Q: This site on RNA polymerase sigma-70 factor from Sphingobacteriaceae mixes greasy and aromatic side chains with charged ones. How does a binder cover the former without stranding the latter away from water?

The target is: MGDYSTYTDQELLVLIKAEDYSAFNEIYHRHADALYGSAYNILRDRDSCRDVIQDIFIWLWQNRLHLNISNCRAYLLTAVKFKTANYIRDNKIGKGFFMELSTVELSSDDEENAIEVRQLSDFIKSLADQLPGRYGEIFRLSRYQQLSNKEIALQMGISEKTVENQMTIALKKIKEKLGPGSALMFFFL

The starting design, an 87-residue minibinder, is: MLTEEEKDEVDDVLFDGMMKILMKAQEELEEEEPLDKVENEEEIQLLLFKRIFKSYGKEIKEALKLMEEGKSAEEKKEGYKEIFKKV

Backbone model:
């Protein structure tokens, strides 16, 4: 029995093309908790989060022969945003996010756009670094160390429900500081 | 009015198209801006989102419009397939 825990995501994806279910299980276990946390920040419903993650991995398996993914975690986290946006399509946040992002004036000068993305990311990171108290610590653990709510709860000796509540507070505080340009906040949920 | 089963079928077609757009956006981004220099996964996700809307913003806008229309499940599924066939 091979121990796939030392394999890179790229090596696992190659094995998955050959219908290696153990490699598929390793990709799932490696990323599922982070995906769950991201989905839960949007959906706040455990069953819906489970469905989202299942749908993403079913799609991944079905399309395994055509995958060309360089950063698997970023790809899967972005996929959560797509799946949850569809789930909450009547929700103002999801609908507003896609409409605002589609109206962002991305000039033909791609270098300016890359600078704007980095500046916005740095600004959000600065806000997160300045968040006080327990909710600030929880947000930084979630976003910078990419810990699941379960992992954060264990590390801090608190309940998962407390982690969830503190994340809600943190997200609200960041949204308040971002103001009208908070559409990209959806991305950091 | 769509049934829950019809909503799921429509949503699956939309998701498939969006996942394929995401894969193409990542390929385009890698060609123009090697991601191995980007240390932060948040920056990578932001760059992917910007690329998606730069390259496929028209498709996204059309899909959002179709999502809000009171069309049948078959009309929505066919519309999404048409929107995303360019991808």

A: Swapping side chains lets us explore that. Each variant is compared with the template, the best design so far. Every structure and binding verdict here comes from computation, not experiment.

Q: Binder Glu43, in helix 2, forms a salt bridge with target Arg118 but sits near the like-charged Asp122. So, p.Glu43Gln: good idea or bad idea for binding?

A: Bad idea; predicted binding drops. Glutamine only grazes Arg118, suggesting that the bridge is worth more than any relief from repulsion.

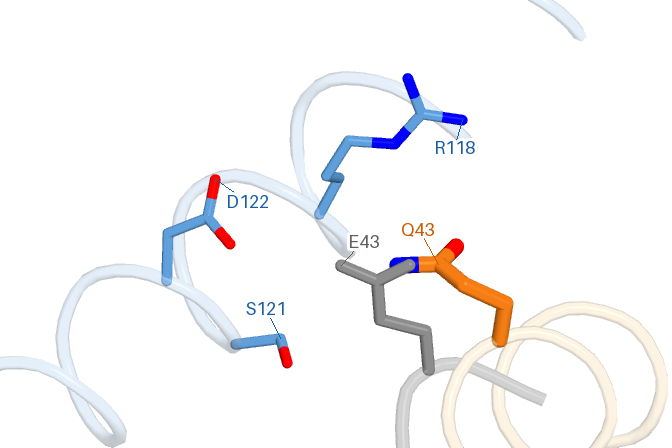
The p.Glu43Gln swap, old side chain gray and new orange, with target Arg118, Ser121 and Asp122 in blue. Each close-up shows one of several predicted models, with close polar atoms joined by dashes; the text counts only contacts that most of the models share.

Q: In binder helix 1, Phe15 rests against target Ile56, Trp59 and Lys83, and Met19 against target Trp59, Tyr75 and Ala79. Does p.Phe15Tyr + p.Met19Ala leave binding unchanged?

A: No, predicted binding goes down sharply, and no reliable pose emerges. An added hydroxyl or a shortened side chain could each disrupt this hydrophobic patch.

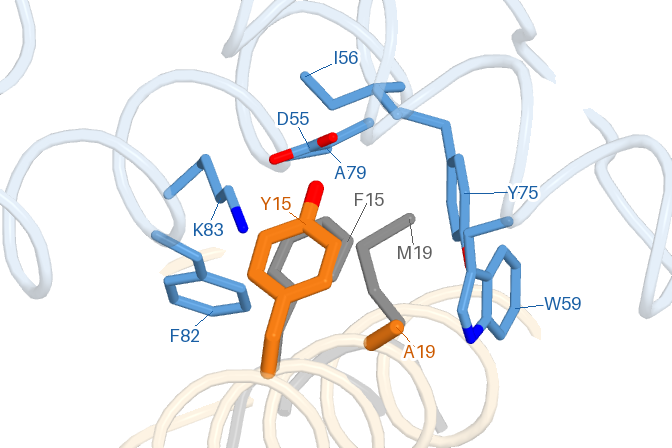
The p.Phe15Tyr + p.Met19Ala variant laid onto the template's pose, near target Ile56, Trp59 and Tyr75.

Q: Binder Leu22 touches target Tyr75, Thr78 and Phe82, while binder Gln45 meets target Ala74, Leu77 and Phe187. What's the effect of p.Leu22Ile + p.Gln45Met?

A: Negative, and strongly so in the prediction. The binder cannot be placed with confidence, so contacts cannot tell us whether altered branching or the lost amide matters.

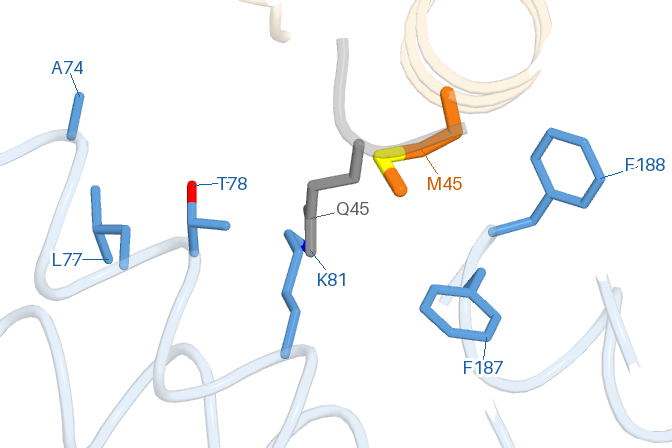
The p.Gln45Met swap beside target Ala74, Leu77 and Phe187.

Q: Now p.Met19Ala alone, trimming the side chain that lies against target Trp59 and Tyr75: good idea or bad?

A: Bad; expected affinity falls steeply, again without a dependable pose. This swap suffices to do the damage, probably because alanine cannot fill the space methionine occupies beside those rings.

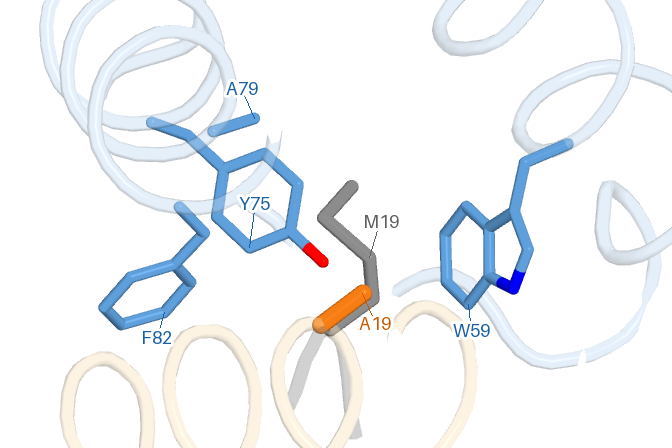
The p.Met19Ala variant laid onto the template's pose, near target Trp59, Tyr75 and Ala79.

Q: Binder Asp16 hydrogen-bonds to target Trp59, and binder Met18 leans on target Phe82. Does p.Asp16Phe + p.Met18Leu leave binding unchanged?

A: No, modelled binding goes far down. Both new residues reach the same partners, but the hydrogen bond is gone and binder Phe15 loses target Ile56. Either swap could be unsettling helix 1.

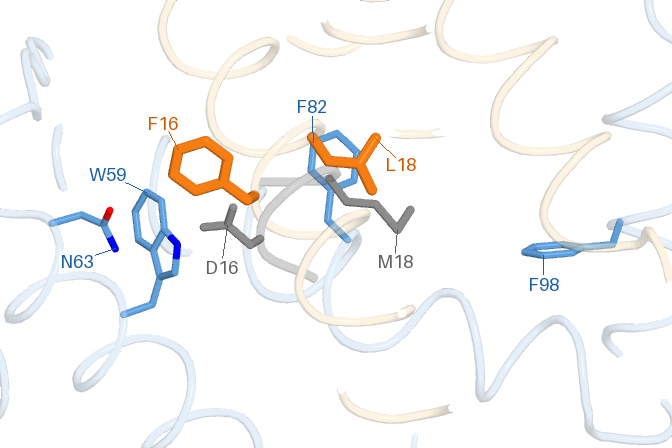
The p.Asp16Phe + p.Met18Leu swaps beside target Trp59 and Phe82.

Q: What's the effect of p.Asp16Leu, changing only that hydrogen-bond partner of target Trp59?

A: Negative, by prediction. Leucine makes scant contact with Trp59. The position seems to favor an acceptor for the indole NH, which neither leucine nor phenylalanine supplies.

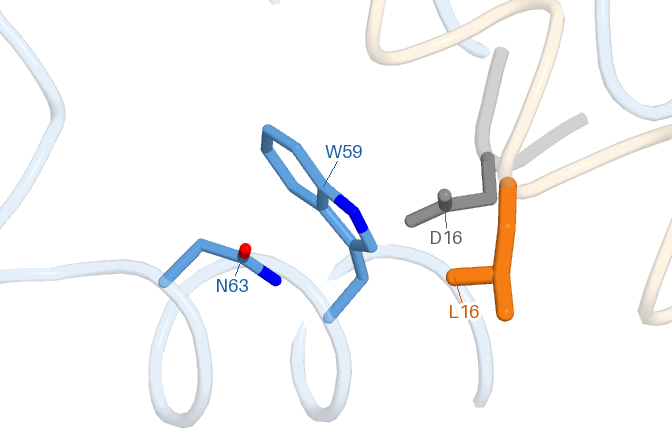
The p.Asp16Leu swap beside target Trp59 and Asn63.

Q: Binder Gln26 hydrogen-bonds to the backbone and side chain of target Ser70, and binder Phe15 lies against target Trp59. Is p.Phe15Tyr + p.Gln26Leu a good idea or a bad one?

A: A bad one; computed binding drops a long way, leaving no trustworthy pose. Leucine cannot make glutamine's side-chain hydrogen bonds, but the tyrosine may also contribute.

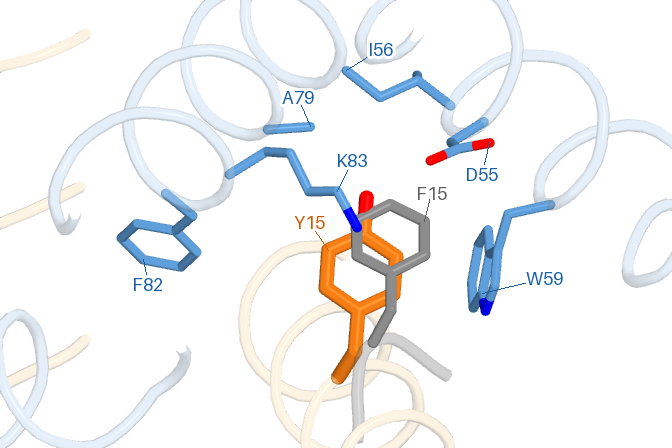
The p.Phe15Tyr swap beside target Ile56, Trp59 and Lys83.

Q: Binder Glu68, in helix 2, just brushes target Lys95. Does p.Glu68Trp leave binding unchanged?

A: No, predicted binding goes down. Tryptophan reaches target Ile88, Arg89, Gly94, Lys95 and Phe98, but binder Met19, Met23 and Lys50 lose contacts. Accommodating the large ring may compromise the fit elsewhere.

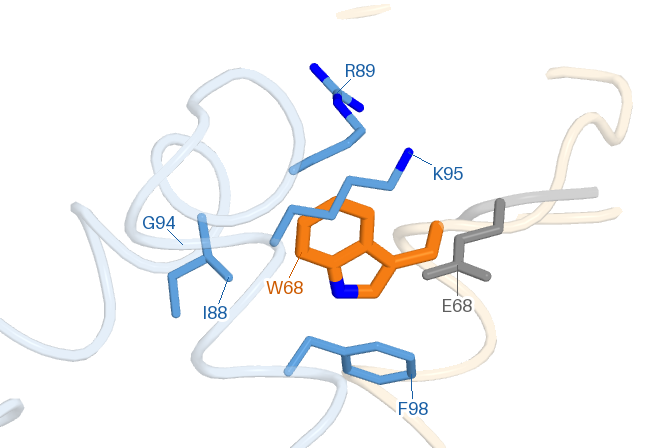
The p.Glu68Trp swap beside target Arg89, Lys95 and Phe98.

Q: Binder Glu41, at the start of helix 2, lies along target Arg73. What's the effect of p.Glu41Pro?

A: Negative, as modelled. Proline gives up Arg73 and only skims target Ala74 and Gln146. It often suits a helix start, but probably lacks the reach and charge to partner this arginine.

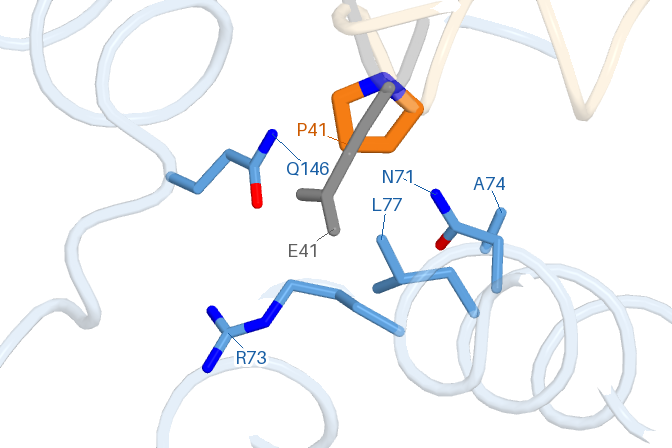
The p.Glu41Pro swap beside target Arg73, Ala74 and Gln146.

Q: Binder Lys20 hardly reaches target Trp59 and Asn63, and binder Met67 rests on target Arg89. So, p.Lys20Arg + p.Met67Leu: good idea or bad?

A: Neither, really. Predicted binding holds about steady, and the template stays. Arginine remains peripheral and leucine keeps the Arg89 contact, consistent with conservative swaps, although binder Asp11 loses its hydrogen bond to target Asn86.

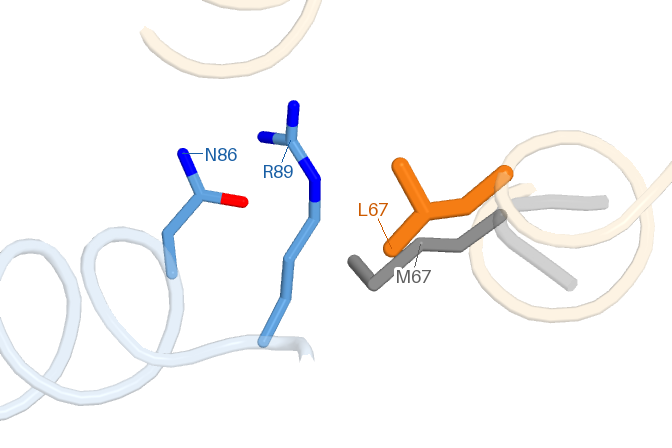
The p.Met67Leu swap beside target Asn86 and Arg89.

Q: Binder Ile44 and Gln45 both touch target Ala74, with Gln45 also meeting target Leu77 and Phe187. Does p.Ile44Ala + p.Gln45Phe leave binding unchanged?

A: No, expected binding goes down heavily. Alanine scarcely reaches Ala74, while phenylalanine trades Ala74 and Leu77 for target Thr78 and Lys81. Loosening the grip around Ala74 may be the cost, though neither swap is isolated.

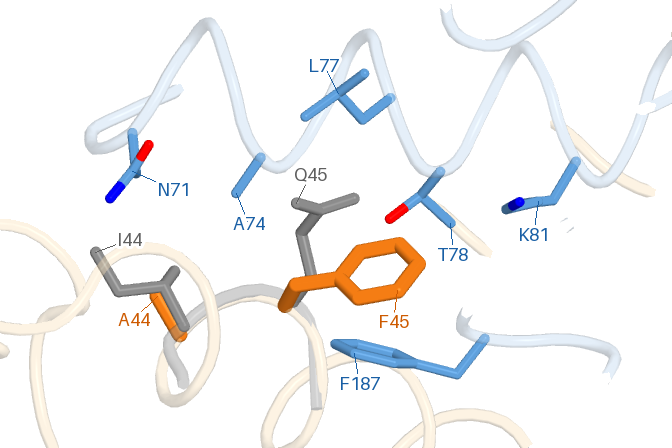
The p.Ile44Ala + p.Gln45Phe swaps beside target Ala74, Thr78, Lys81 and Phe187.

Q: Binder Glu27, in helix 1, hydrogen-bonds to Asn68 in a target loop. What does p.Glu27Lys do for binding?

A: Negative is the prediction. Lysine keeps only a glancing contact with Asn68, plausibly because it cannot accept a hydrogen bond as glutamate does.

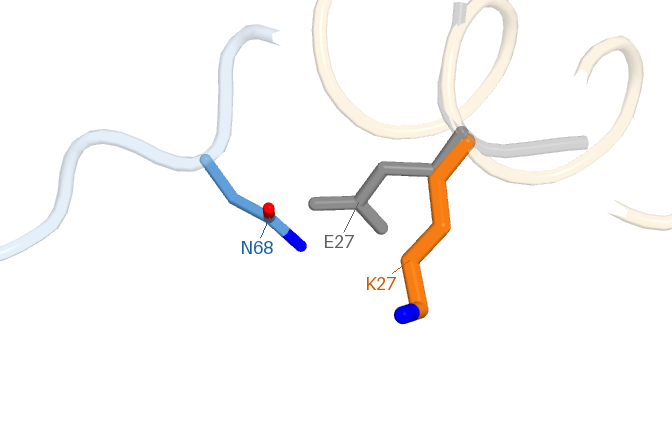
The p.Glu27Lys swap beside target Asn68.

Q: Binder Phe49, in helix 2, nestles among target Thr78, Lys81, Phe82 and Phe187. Is p.Phe49Met a good idea or a bad one?

A: Neither; modelled binding is about the same, so the template keeps phenylalanine. Methionine retains all those partners but Lys81, suggesting that a flexible hydrophobic chain can stand in for the ring.

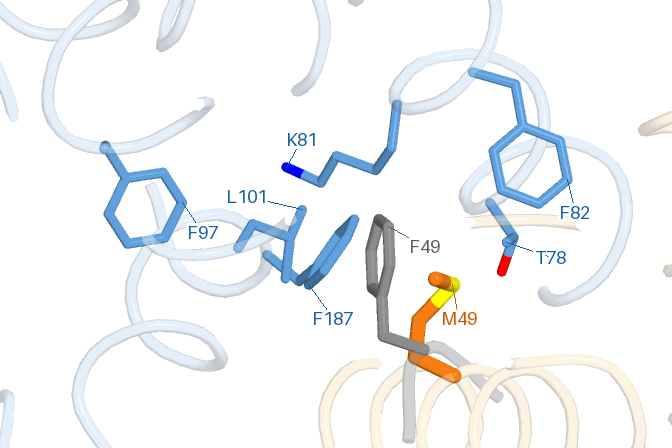
The p.Phe49Met swap beside target Thr78, Lys81, Phe82 and Phe187.

Q: Back to binder Gln45, against target Ala74 and Leu77, and binder Met67, against target Arg89. Does p.Gln45Tyr + p.Met67Tyr leave binding unchanged?

A: No, predicted binding plunges, with no credible pose to inspect. Every variant replacing Gln45 fares much worse, hinting that its size and amide matter, but each carries a second swap.

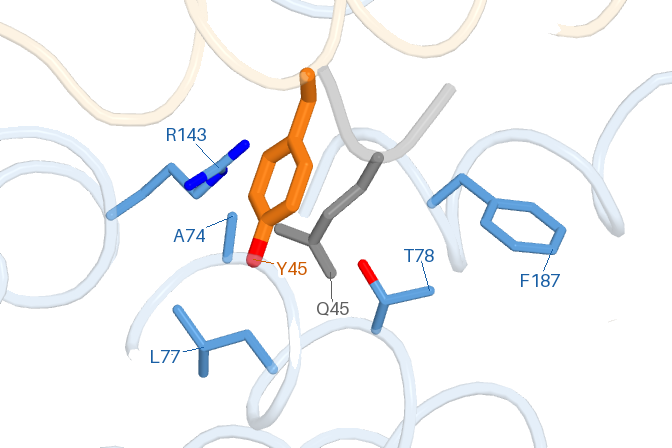
The p.Gln45Tyr swap beside target Ala74, Leu77 and Phe187.

Q: Binder Asn40, in the loop before helix 2, has no steady partner, and binder Leu64 touches target Phe98. What's the effect of p.Asn40Asp + p.Leu64Ala?

A: Positive: predicted affinity rises, and this variant becomes the template. Aspartate lightly touches target Arg118, alanine still meets Phe98, and binder Asp11 loses its bond to target Asn86. Charge attraction may help, but the contacts do not clearly explain the gain or assign it to either swap.

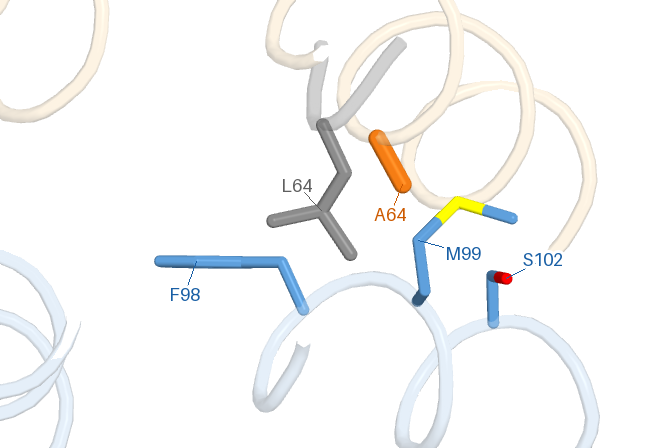
The p.Leu64Ala swap beside target Phe98, Met99 and Ser102.

Q: Binder Phe53, in helix 2, sits against target Leu101. So, p.Phe53Gln: good idea or bad?

A: Good idea, computed affinity rises, and the swap joins the template. Glutamine keeps the Leu101 contact and hydrogen-bonds to the backbone of target Glu100, probably satisfying a polar group that the ring cannot. Elsewhere, binder Asp40 gains a salt bridge with target Lys125, and binder Asp11 regains target Asn86.

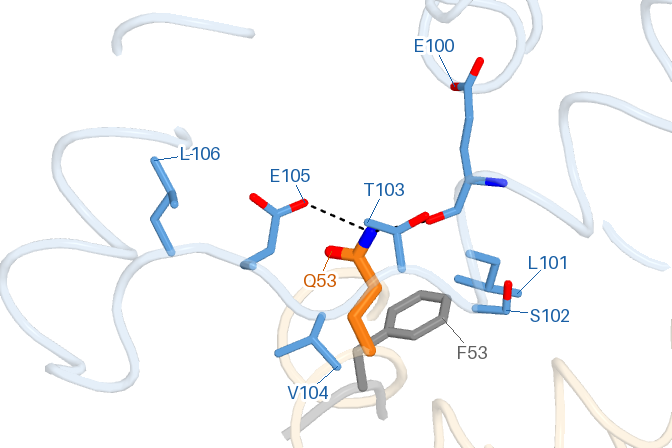
The p.Phe53Gln swap beside target Glu100 and Leu101.

Q: With binder Asp40 now paired with target Lys125, does p.Asp40Gln leave binding unchanged?

A: No, predicted binding goes down. Glutamine merely brushes target Ser121, Lys125 and Tyr144. The lost salt bridge suggests that negative charge is useful here, though other contacts shift too.

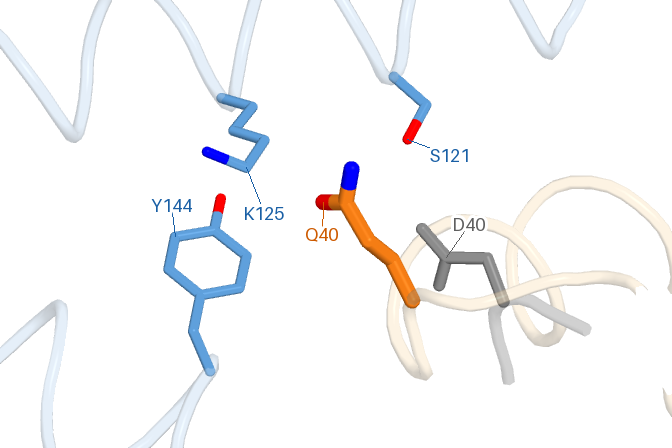
The p.Asp40Gln swap beside target Ser121, Lys125 and Tyr144.

Q: Which design comes out best overall?

A: The one carrying p.Asn40Asp + p.Phe53Gln + p.Leu64Ala. It is predicted to bind far better than the starting design, with a confidently modelled interface.

Its sequence is: MLTEEEKDEVDDVLFDGMMKILMKAQEELEEEEPLDKVEDEEEIQLLLFKRIQKSYGKEIKEAAKLMEEGKSAEEKKEGYKEIFKKV

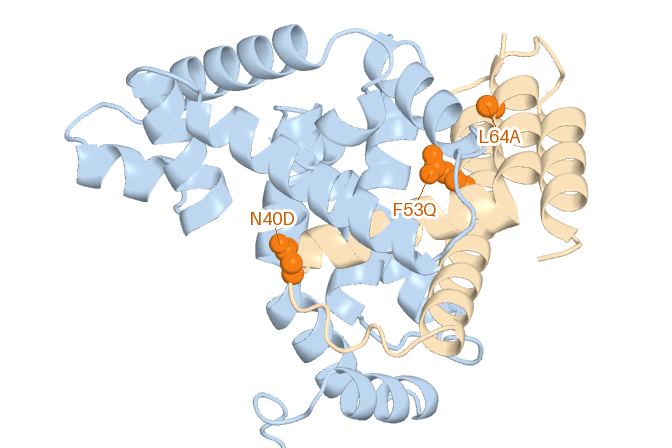
The final complex, target pale blue and binder pale orange, with side chains that differ from the start as orange spheres.

Q: What does this target want from a binder?

A: The predictions favor hydrophobic contacts bordered by well-matched polar groups. On binder helix 1, Phe15, Met18, Met19, Leu22 and Met23 cover the patch around target Trp59, Tyr75 and Phe82, with position 19 needing more than a methyl group. On helix 2, Leu46 and Leu47 cover target Val117, and position 49 accepts phenylalanine or methionine.

Around these, they favor a hydrogen-bond acceptor at binder position 16, glutamine at 53, and probably glutamine at 26 and 45. Acidic side chains at 40, 41 and 43 pair with target Lys125, Arg73 and Arg118, respectively.

They argue against removing those charges, reversing the charge at binder position 27, making 16 greasy, or placing tryptophan at 68. Tyrosine at 15 is suspect, though it never appears alone. Extra bulk earns no predicted gain here, whereas a polar group that finds a partner can.